# Tracing a nanobody's interface with a DUF7736 protein

The starting design was a 118-residue nanobody modelled against a DUF7736 domain-containing protein, or possibly one domain of it.

Target sequence: MNWKMTMEQLTQEQAIAFHDSGAWKQMGIRERAVFQMAQDRLCMPFSEFHKACEEVLGRPVYTHEFGMNRDGLQAELEGKAKAPTLEEILAMLPAEKTVVLMHNGE

Starting nanobody: EVQLVESGGGLVQPGGSLRLSCTASGMISIILEMGWYRQAPGNQRELAATIDYDGKTNYADSVKGRFTISRDKNTVYLQMNSLKPEDTAVYYCHLERVLIYRNFSSYWGQGTQVTVSS

The predicted pose of the binder on its target:
């Protein structure tokens, strides 16, 4: 079992500190991708997470894949799934459970 | 809460043009991607055009060369030229965002009808 896959979730304060201090810079490229993918909260600049994923996977990663196919990206990063085709990537749809609200509390 | 306000749809003759706009307002921190998806009756919603935080654009093959997406801060625009009857659909604005302290979130507008007919 990869111990990194069972890492504790950073709290809000920890994620801010990790991001702002630049602690993520001490991680290698694969470590950045794996660590951030396992966290609920963004703890490094998104552009660095994106770049790390692309380097590890050896392919362009479209931005919408992170929102629409995060589980698939994680599986691919872990070597458990193959890369989607461009056609599959362009056909991805946002999760139906994310609902547009016109207002709250206004 | 994030709100998306769409405008610019309507009825146009084949060969005509329309310009859609969508403004995101409310609590917004990091916009990862904005774009337009469309849905014709009886079909699945499909990507028409997107533009991400890095300025990278993606277009469906069926609209390439005719549609142009652009973004100015929280507003995304879709210039639709050389419109065809096949472009008839409800166009939905889409926003993907992330907060440093929260998960990724996806939002849709209520949709604006585009009808291309003689």
């Amino acid at each position: 079992m990869n111990w990194k896959m069972t890492m504790e979730q950073l709290t809000q304060e920890q994620a801010i500190a990790f991001h702002d201090s630049g602690a993520w810079k001490q991680m290698g490229i694969r470590e950045r991708a794996v660590f951030q993918m396992a966290q609920d909260r963004l703890c490094m600049p998104f552009s660095e997470f994106h770049k790390a994923c692309e380097e590890v996977l050896g392919r362009p990663v479209y931005t919408h894949e992170f929102g629409m196919n995060r589980d698939g990206l994680q599986a691919e990063l872990e070597g458990k799934a193959k890369a989607p085709t461009l056609e599959e990537i362009l056909a991805m749809l946002p999760a139906e459970k994310t609902v547009v609200l016109m207002h709250n509390g206004e | 809460e994030v709100q998306l306000v769409e405008s610019g749809g309507g009825l146009v003759q084949p060969g005509g043009s329309l310009r859609l706009s969508c403004t995101a307002s409310g609590m917004i921190s990091i916009i990862l991607e904005m774009g337009w998806y469309r849905q014709a009756p009886g079909n699945q919603r499909e990507l028409a055009a997107t533009i991400d935080y890095d300025g990278k654009t993606n277009y469906a093959d069926s609209v390439k060369g005719r549609f142009t997406i652009s973004r100015d801060k929280n507003t995304v625009y879709l210039q639709m030229n050389s419109l065809k009857p096949e472009d008839t659909a409800v166009y939905y604005c889409h926003l993907e965002r992330v907060l440093i302290y929260r998960n990724f979130s996806s939002y849709w507008g209520q949709g604006t009808q585009v009808t291309v007919s003689s």

Numbering is sequential along each chain, without an antibody scheme. All structures and changes in binding described here came from computation rather than measurement.

The nanobody used all three binding loops. In CDR1, Leu32 lay against target Phe46 and Glu33 against target Thr63. In CDR2, Asp52 hydrogen-bonded to target Thr63, Asn58 rested on target Tyr62, and Tyr53 covered target Phe46, Ser47 and Thr63 while hydrogen-bonding to His50. In CDR3, Tyr101 met target Gln12 and Ile16, and Phe104 met target Phe46 and Phe66. Framework residues Gln3, Tyr37 and Trp108 reached target Met102, Leu93 and Pro94, respectively.

Each design was made from, and compared with, the best so far, called the reference. Mutated positions always belong to the binder.

## 1. Position 101

Threonine in place of Tyr101 produced looser predicted binding than the starting design. The tyrosine had lain against target Gln12 and Ile16, and without it the complex could not be modelled reliably. A small side chain may have left too much of that helical surface uncovered.

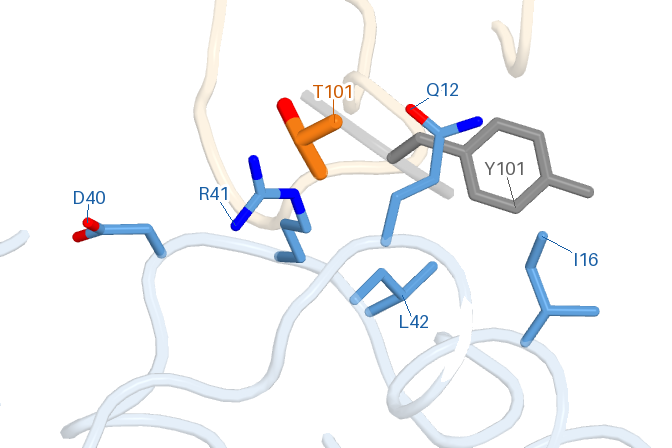
Threonine in place of Tyr101, overlaid on the earlier pose near target Gln12 and Ile16, with the old side chain gray, the new one orange and target residues blue. Throughout, dashed lines are the polar contacts of just the one model drawn; a bond that most other predictions lack is treated as absent in the text.

## 2. Positions 58, 99 and 101

The predicted affinity conferred by isoleucine in place of Asn58, phenylalanine in place of Leu99 and threonine in place of Tyr101 exceeded that of the reference. Ile58 stayed against target Tyr62, offering the ring a greasier partner, while Phe99, like the leucine, only grazed target Leu42. Thr101 gave up target Ile16, kept Gln12 and hydrogen-bonded through its backbone to Arg41. Binder Glu33 also gained target His64.

Since Thr101 alone had fared worse, the gain seemingly required one or both of its companions. All three mutations were carried forward as the new reference.

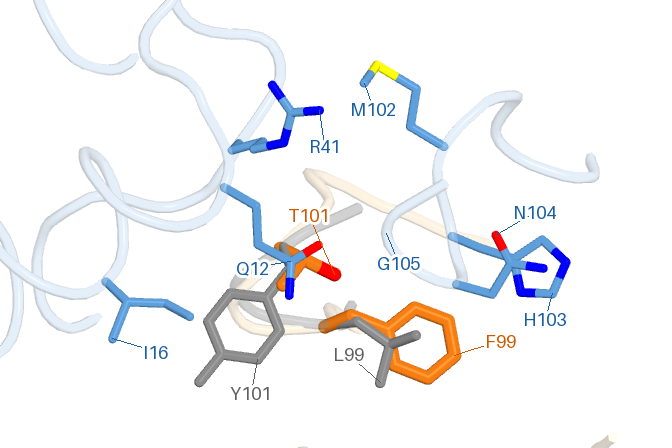
Threonine in place of Tyr101 and phenylalanine in place of Leu99, with target Gln12, Ile16, Arg41 and Met102.

## 3. Position 32

Against the reference, the design with glutamine in place of Leu32 lost on predicted affinity. Leucine had rested on target Phe46, whereas the polar glutamine found no lasting partner. The pose shifted: binder Ile31 took up Phe46 and hydrogen bonds formed to target His64 and the Thr63 backbone, but contacts with target Gln12, Leu42 and Gly67 were lost. The Phe46 ring probably suited a hydrocarbon neighbor better.

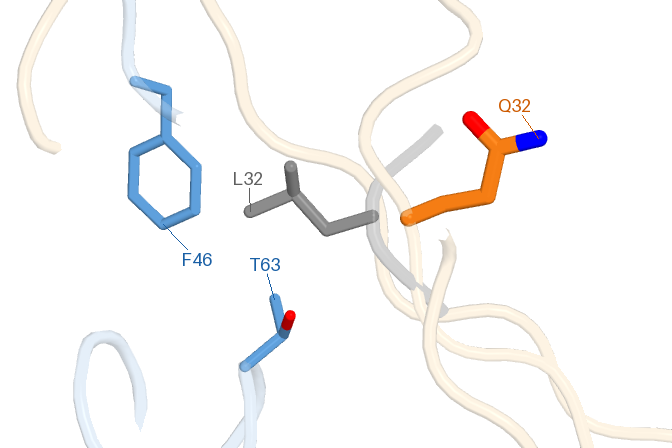
Glutamine in place of Leu32, with target Phe46 and Thr63.

## 4. Position 101

With glutamine in place of Thr101, predicted affinity decreased. Threonine's contacts with target Gln12 and Arg41 gave way to a glancing touch on Asp40. In the shifted pose, binder Gln44 hydrogen-bonded to target Glu96, but contacts with target His64, Gly67 and Leu93 disappeared. The longer, flexible side chain may have seated the loop less well.

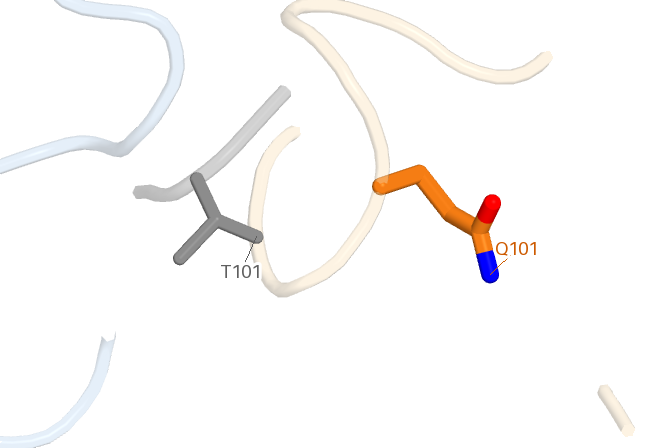
Glutamine in place of Thr101, with the old binder laid onto the new pose and no target residue close enough to draw.

## 5. Position 105

The design with threonine in place of Ser105 was a weaker predicted binder than the reference. Neither residue touched the target consistently, yet the pose moved and binder Glu96 lost its hydrogen bond to the backbone of target Gly67. The extra methyl group may have acted indirectly, through loop shape.

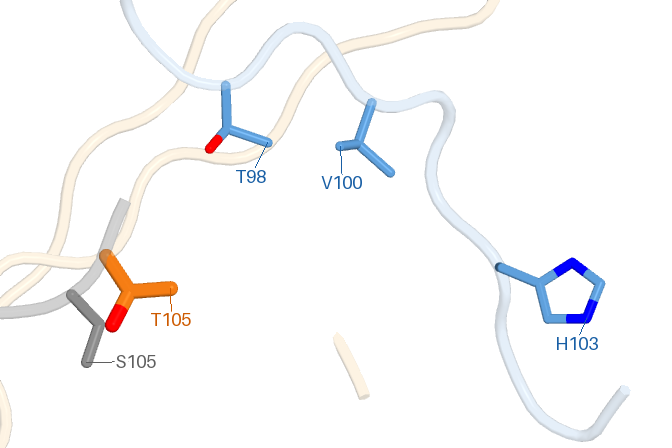
Threonine in place of Ser105, with target Thr98, Val100 and His103.

## 6. Positions 52, 99 and 101

Valine in place of Asp52, arginine in place of Phe99 and alanine in place of Thr101 produced far looser predicted binding than the reference. No dependable pose emerged. Valine could not reproduce the aspartate's hydrogen bond to target Thr63, arginine brought charge to a position that had skimmed target Leu42, and alanine offered target Gln12 less surface. Their separate effects remained unknown.

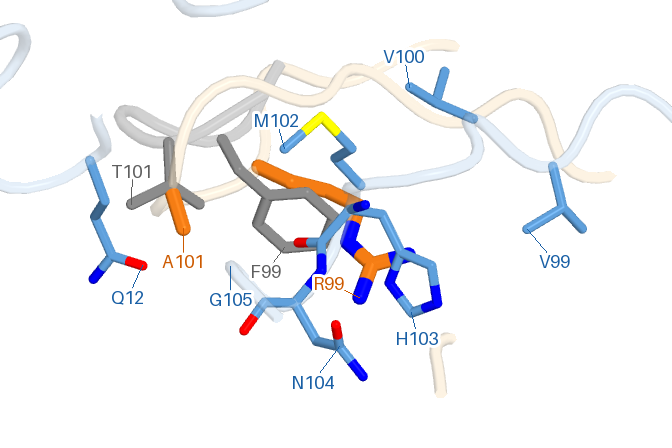
Alanine in place of Thr101 and arginine in place of Phe99, overlaid on the earlier pose near target Gln12, Val99 and Met102.

## 7. Position 52

The predicted affinity conferred by glutamine in place of Asp52 roughly equalled that of the reference. Glutamine stayed against target Thr63, hydrogen-bonded to its backbone and also reached Tyr62. As the pose shifted, binder Ile100 gained a backbone hydrogen bond with target Leu42, while the bond to target Gly67 was lost. A neutral hydrogen-bonding group apparently served as well as a charged one, but the reference kept Asp52.

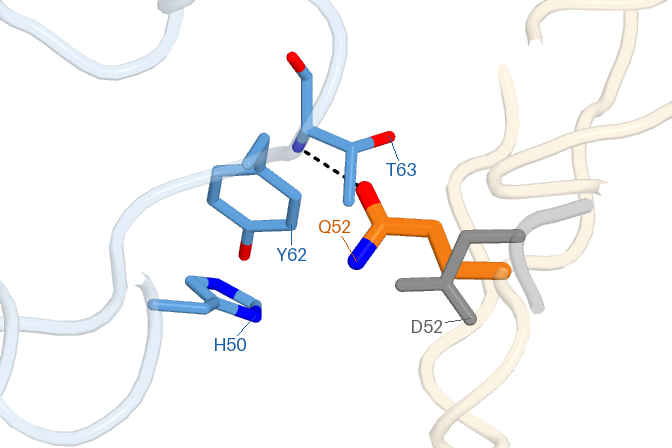
Glutamine in place of Asp52, with target His50, Tyr62 and Thr63.

## 8. Positions 53, 99 and 103

Against the reference, the design with glutamate in place of Tyr53, tyrosine in place of Phe99 and leucine in place of Asn103 lost heavily on predicted affinity. Its placement was uncertain. Tyr53 had covered target Phe46, Ser47 and His50, while Asn103 had paired backbones with target Asp40 and hydrogen-bonded to Arg70, something a leucine side chain cannot do. Phe99 had only brushed target Leu42. No single mutation could be blamed.

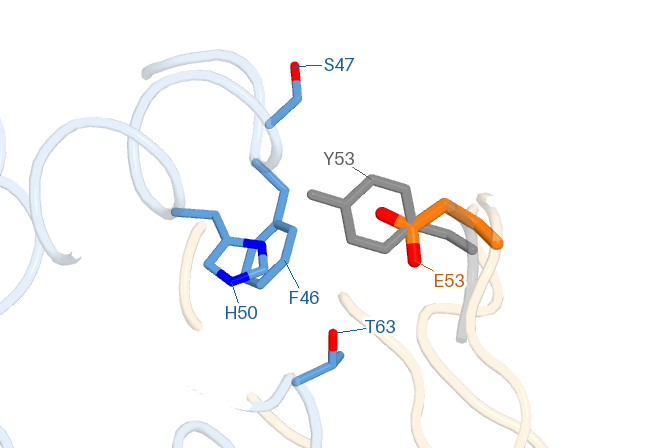
Glutamate in place of Tyr53, overlaid on the earlier pose near target Phe46, Ser47 and His50.

## 9. Position 53

With threonine in place of Tyr53, predicted affinity decreased sharply. The model no longer settled on a trustworthy pose. Threonine retained a hydroxyl, but probably lacked the reach to bond with target His50 and the breadth to cover Phe46 and Ser47.

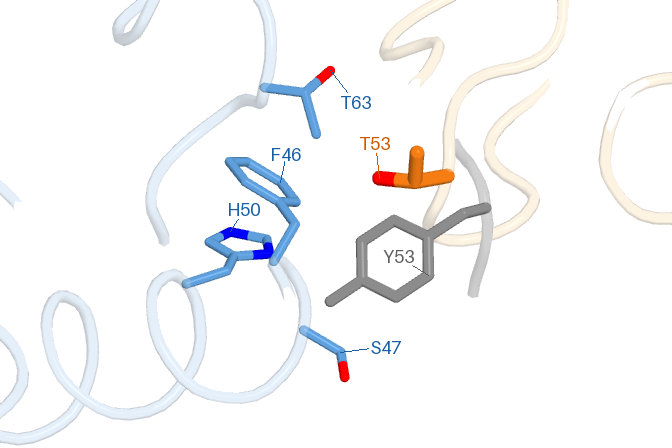
Threonine in place of Tyr53, with target Phe46, Ser47, His50 and Thr63.

## 10. Positions 56, 58 and 100

The design with arginine in place of Lys56, asparagine in place of Ile58 and threonine in place of Ile100 was a much weaker predicted binder than the reference. It could not be docked convincingly. Lys56 and Ile58 had both leaned on target Tyr62, and Ile100 on target Ile16. Making two hydrophobic contacts polar was a plausible cause, though no mutation was isolated.

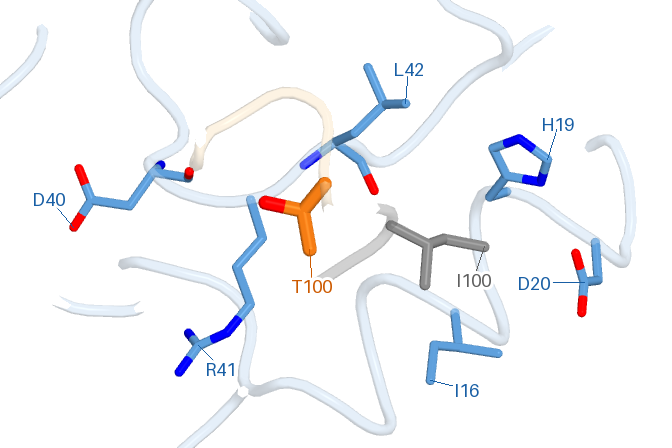
Threonine in place of Ile100, overlaid on the earlier pose near target Ile16, His19 and Leu42.

## 11. Position 53

Serine in place of Tyr53 produced far looser predicted binding than the reference. As with threonine, the pose was unresolved. Together, these designs suggested that a hydroxyl alone was insufficient: tyrosine's ring both covered target Phe46 and carried that hydroxyl out to His50.

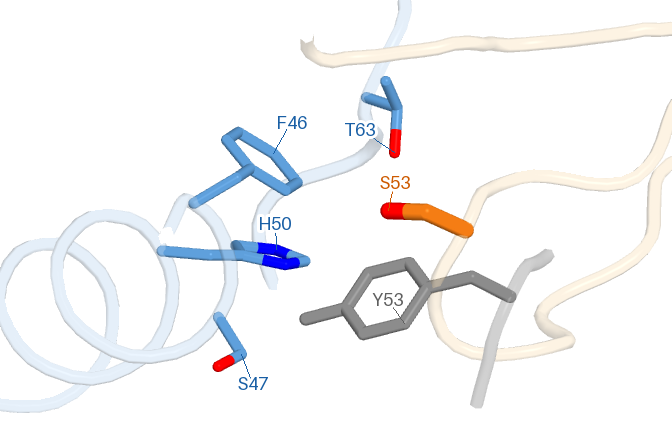
Serine in place of Tyr53, with target Phe46, Ser47, His50 and Thr63.

## 12. Position 105

The predicted affinity conferred by leucine in place of Ser105 trailed that of the reference. Serine had no regular target partner, and the leucine design gave no reliable pose, so contacts did not explain the loss. Both replacements tried here were larger than serine, hinting at limited room.

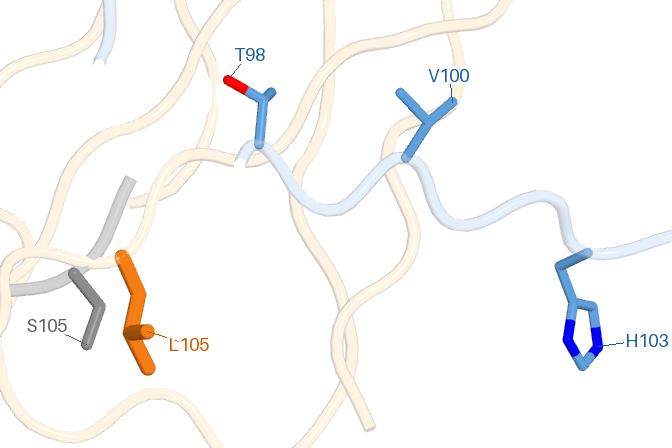
Leucine in place of Ser105, with target Thr98, Val100 and His103.

## 13. Position 97

Against the reference, the design with alanine in place of Arg97 won on predicted affinity by a wide margin. Neither side chain held a target contact. The pose shifted, bringing binder Trp108 against target Leu93 and breaking the bond from binder Glu96 to target Gly67. Removing a bulky, charged residue may have let CDR3 and the framework settle better, though the contacts explained little of so large a gain. This became the reference.

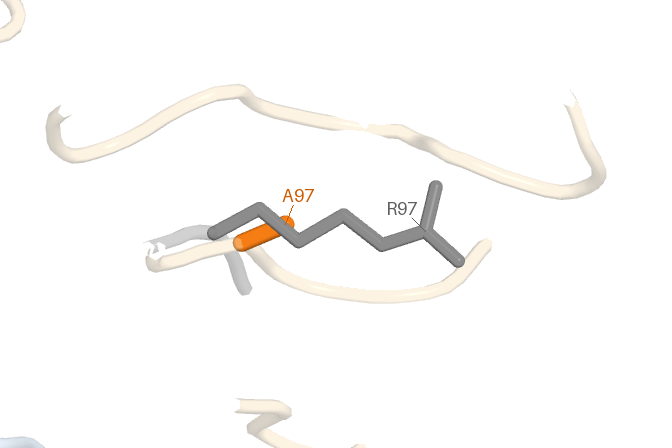
Alanine in place of Arg97, with no target residue close enough to draw.

## 14. Position 32

With arginine in place of Leu32, predicted affinity fell steeply. Leucine's contact with target Phe46 gave way to a complex too uncertain to interpret. Like the glutamine result, this suggested that the site favored a compact, nonpolar side chain.

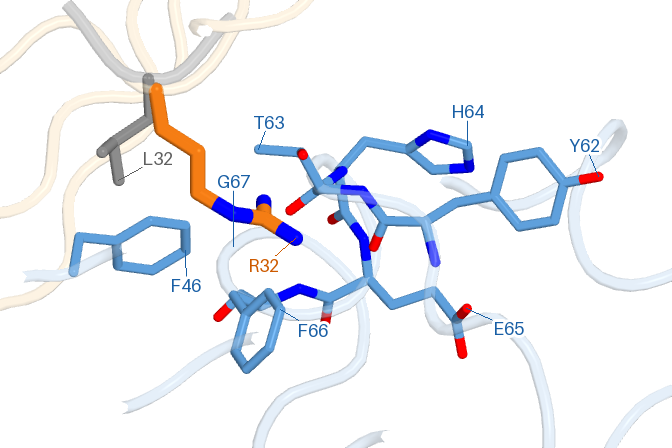
Arginine in place of Leu32, overlaid on the earlier pose near target Phe46, Tyr62 and Thr63.

## 15. Position 107

The design with glutamate in place of Tyr107 was a stronger predicted binder than the reference. Tyrosine had only grazed target Leu101, and glutamate made no persistent contact, so no new interaction accounted for the gain. Like Ala97, it made the binder's net charge more negative, which may have helped. Glu107 was carried into the new reference.

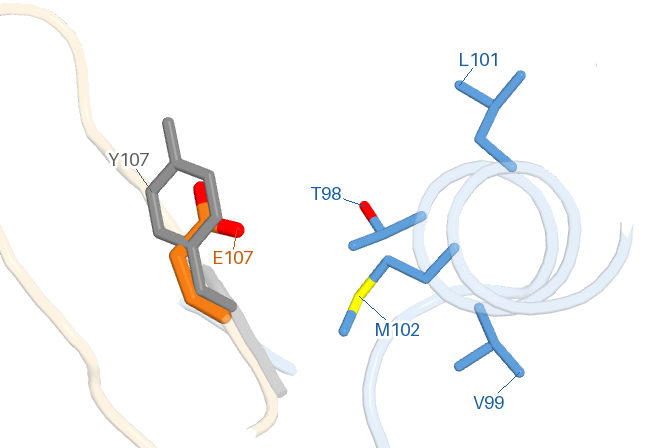
Glutamate in place of Tyr107, with target Thr98, Val99, Leu101 and Met102.

## 16. Position 102

Valine in place of Arg102 produced far looser predicted binding than the reference. Arginine had stretched across target Ala15, Ile16, Arg41 and Leu42, bonding to the Leu42 backbone through both its own backbone and its side chain. Valine kept Ile16, Arg41 and the backbone pairing but lost the rest, and binder Thr101 lost its bond to target Arg41. Arginine's length and hydrogen-bonding tip probably both mattered.

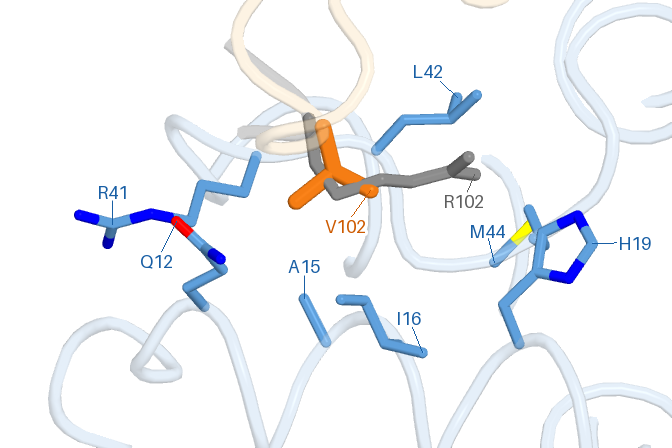
Valine in place of Arg102, with target Ala15, Ile16, Arg41 and Leu42.

## 17. Position 104

The predicted affinity conferred by lysine in place of Phe104 fell far short of the reference. Phenylalanine had bridged target Leu42 and Phe46. Lysine engaged neither, and the nanobody adopted a different pose, probably because a flexible, charged side chain fitted this hydrophobic patch poorly.

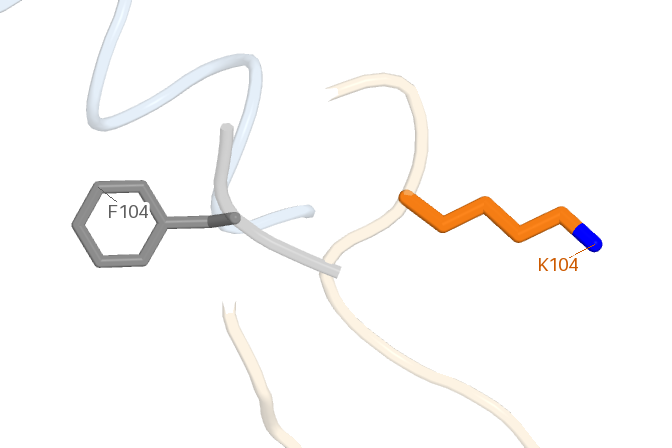
Lysine in place of Phe104, with the old binder laid onto the new pose and no target residue close enough to draw.

## 18. Position 58

Against the reference, the design with valine in place of Ile58 roughly tied on predicted affinity. Both branched hydrocarbons rested on target Tyr62, so isoleucine's extra carbon seemed dispensable. The reference kept Ile58.

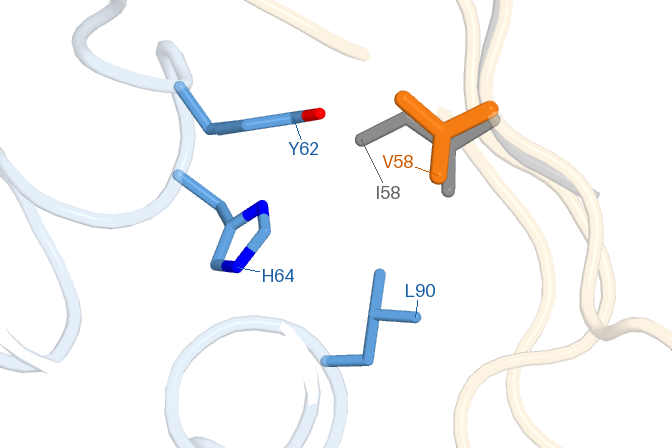
Valine in place of Ile58, with target Tyr62, His64 and Leu90.

## The resulting nanobody

Design 15 was the best overall, carrying Ile58, Ala97, Phe99, Thr101 and Glu107. Its predicted binding far surpassed the start, and its interface was modelled with confidence.

Final sequence: EVQLVESGGGLVQPGGSLRLSCTASGMISIILEMGWYRQAPGNQRELAATIDYDGKTIYADSVKGRFTISRDKNTVYLQMNSLKPEDTAVYYCHLEAVFITRNFSSEWGQGTQVTVSS

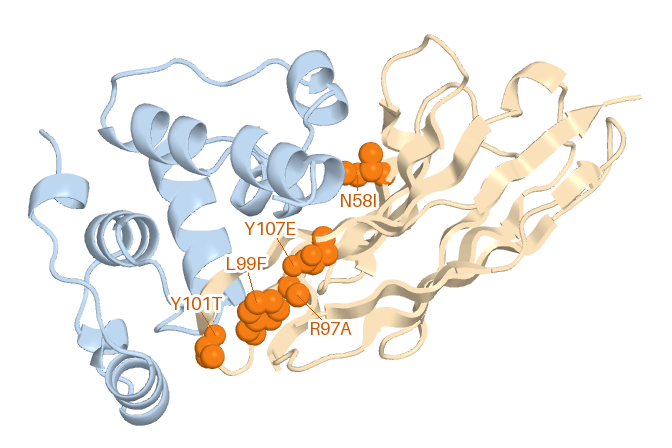
The whole final complex, with the target pale blue, the binder pale orange and side chains that differ from the start as orange spheres.

## What this target wants from a binder

The predictions favored hydrophobic cover for target Phe46 and Leu42, supplied by binder Leu32, Tyr53 and Phe104, with Tyr53 also hydrogen-bonding to target His50. They favored a long hydrogen-bond donor, arginine, at binder position 102, spanning the target's Ala15 and Ile16 and the Leu42 backbone. Aspartate or glutamine at 52 suited target Thr63, and isoleucine or valine at 58 suited target Tyr62. Threonine at 101 was favored only alongside Ile58 and Phe99. Away from direct contact, the models preferred alanine at 97, serine at 105 and glutamate at 107.

The changes to avoid, on these predictions, were polar or charged residues at binder positions 32 and 104, short side chains at 53 and 102, glutamine at 101 and added bulk at 105.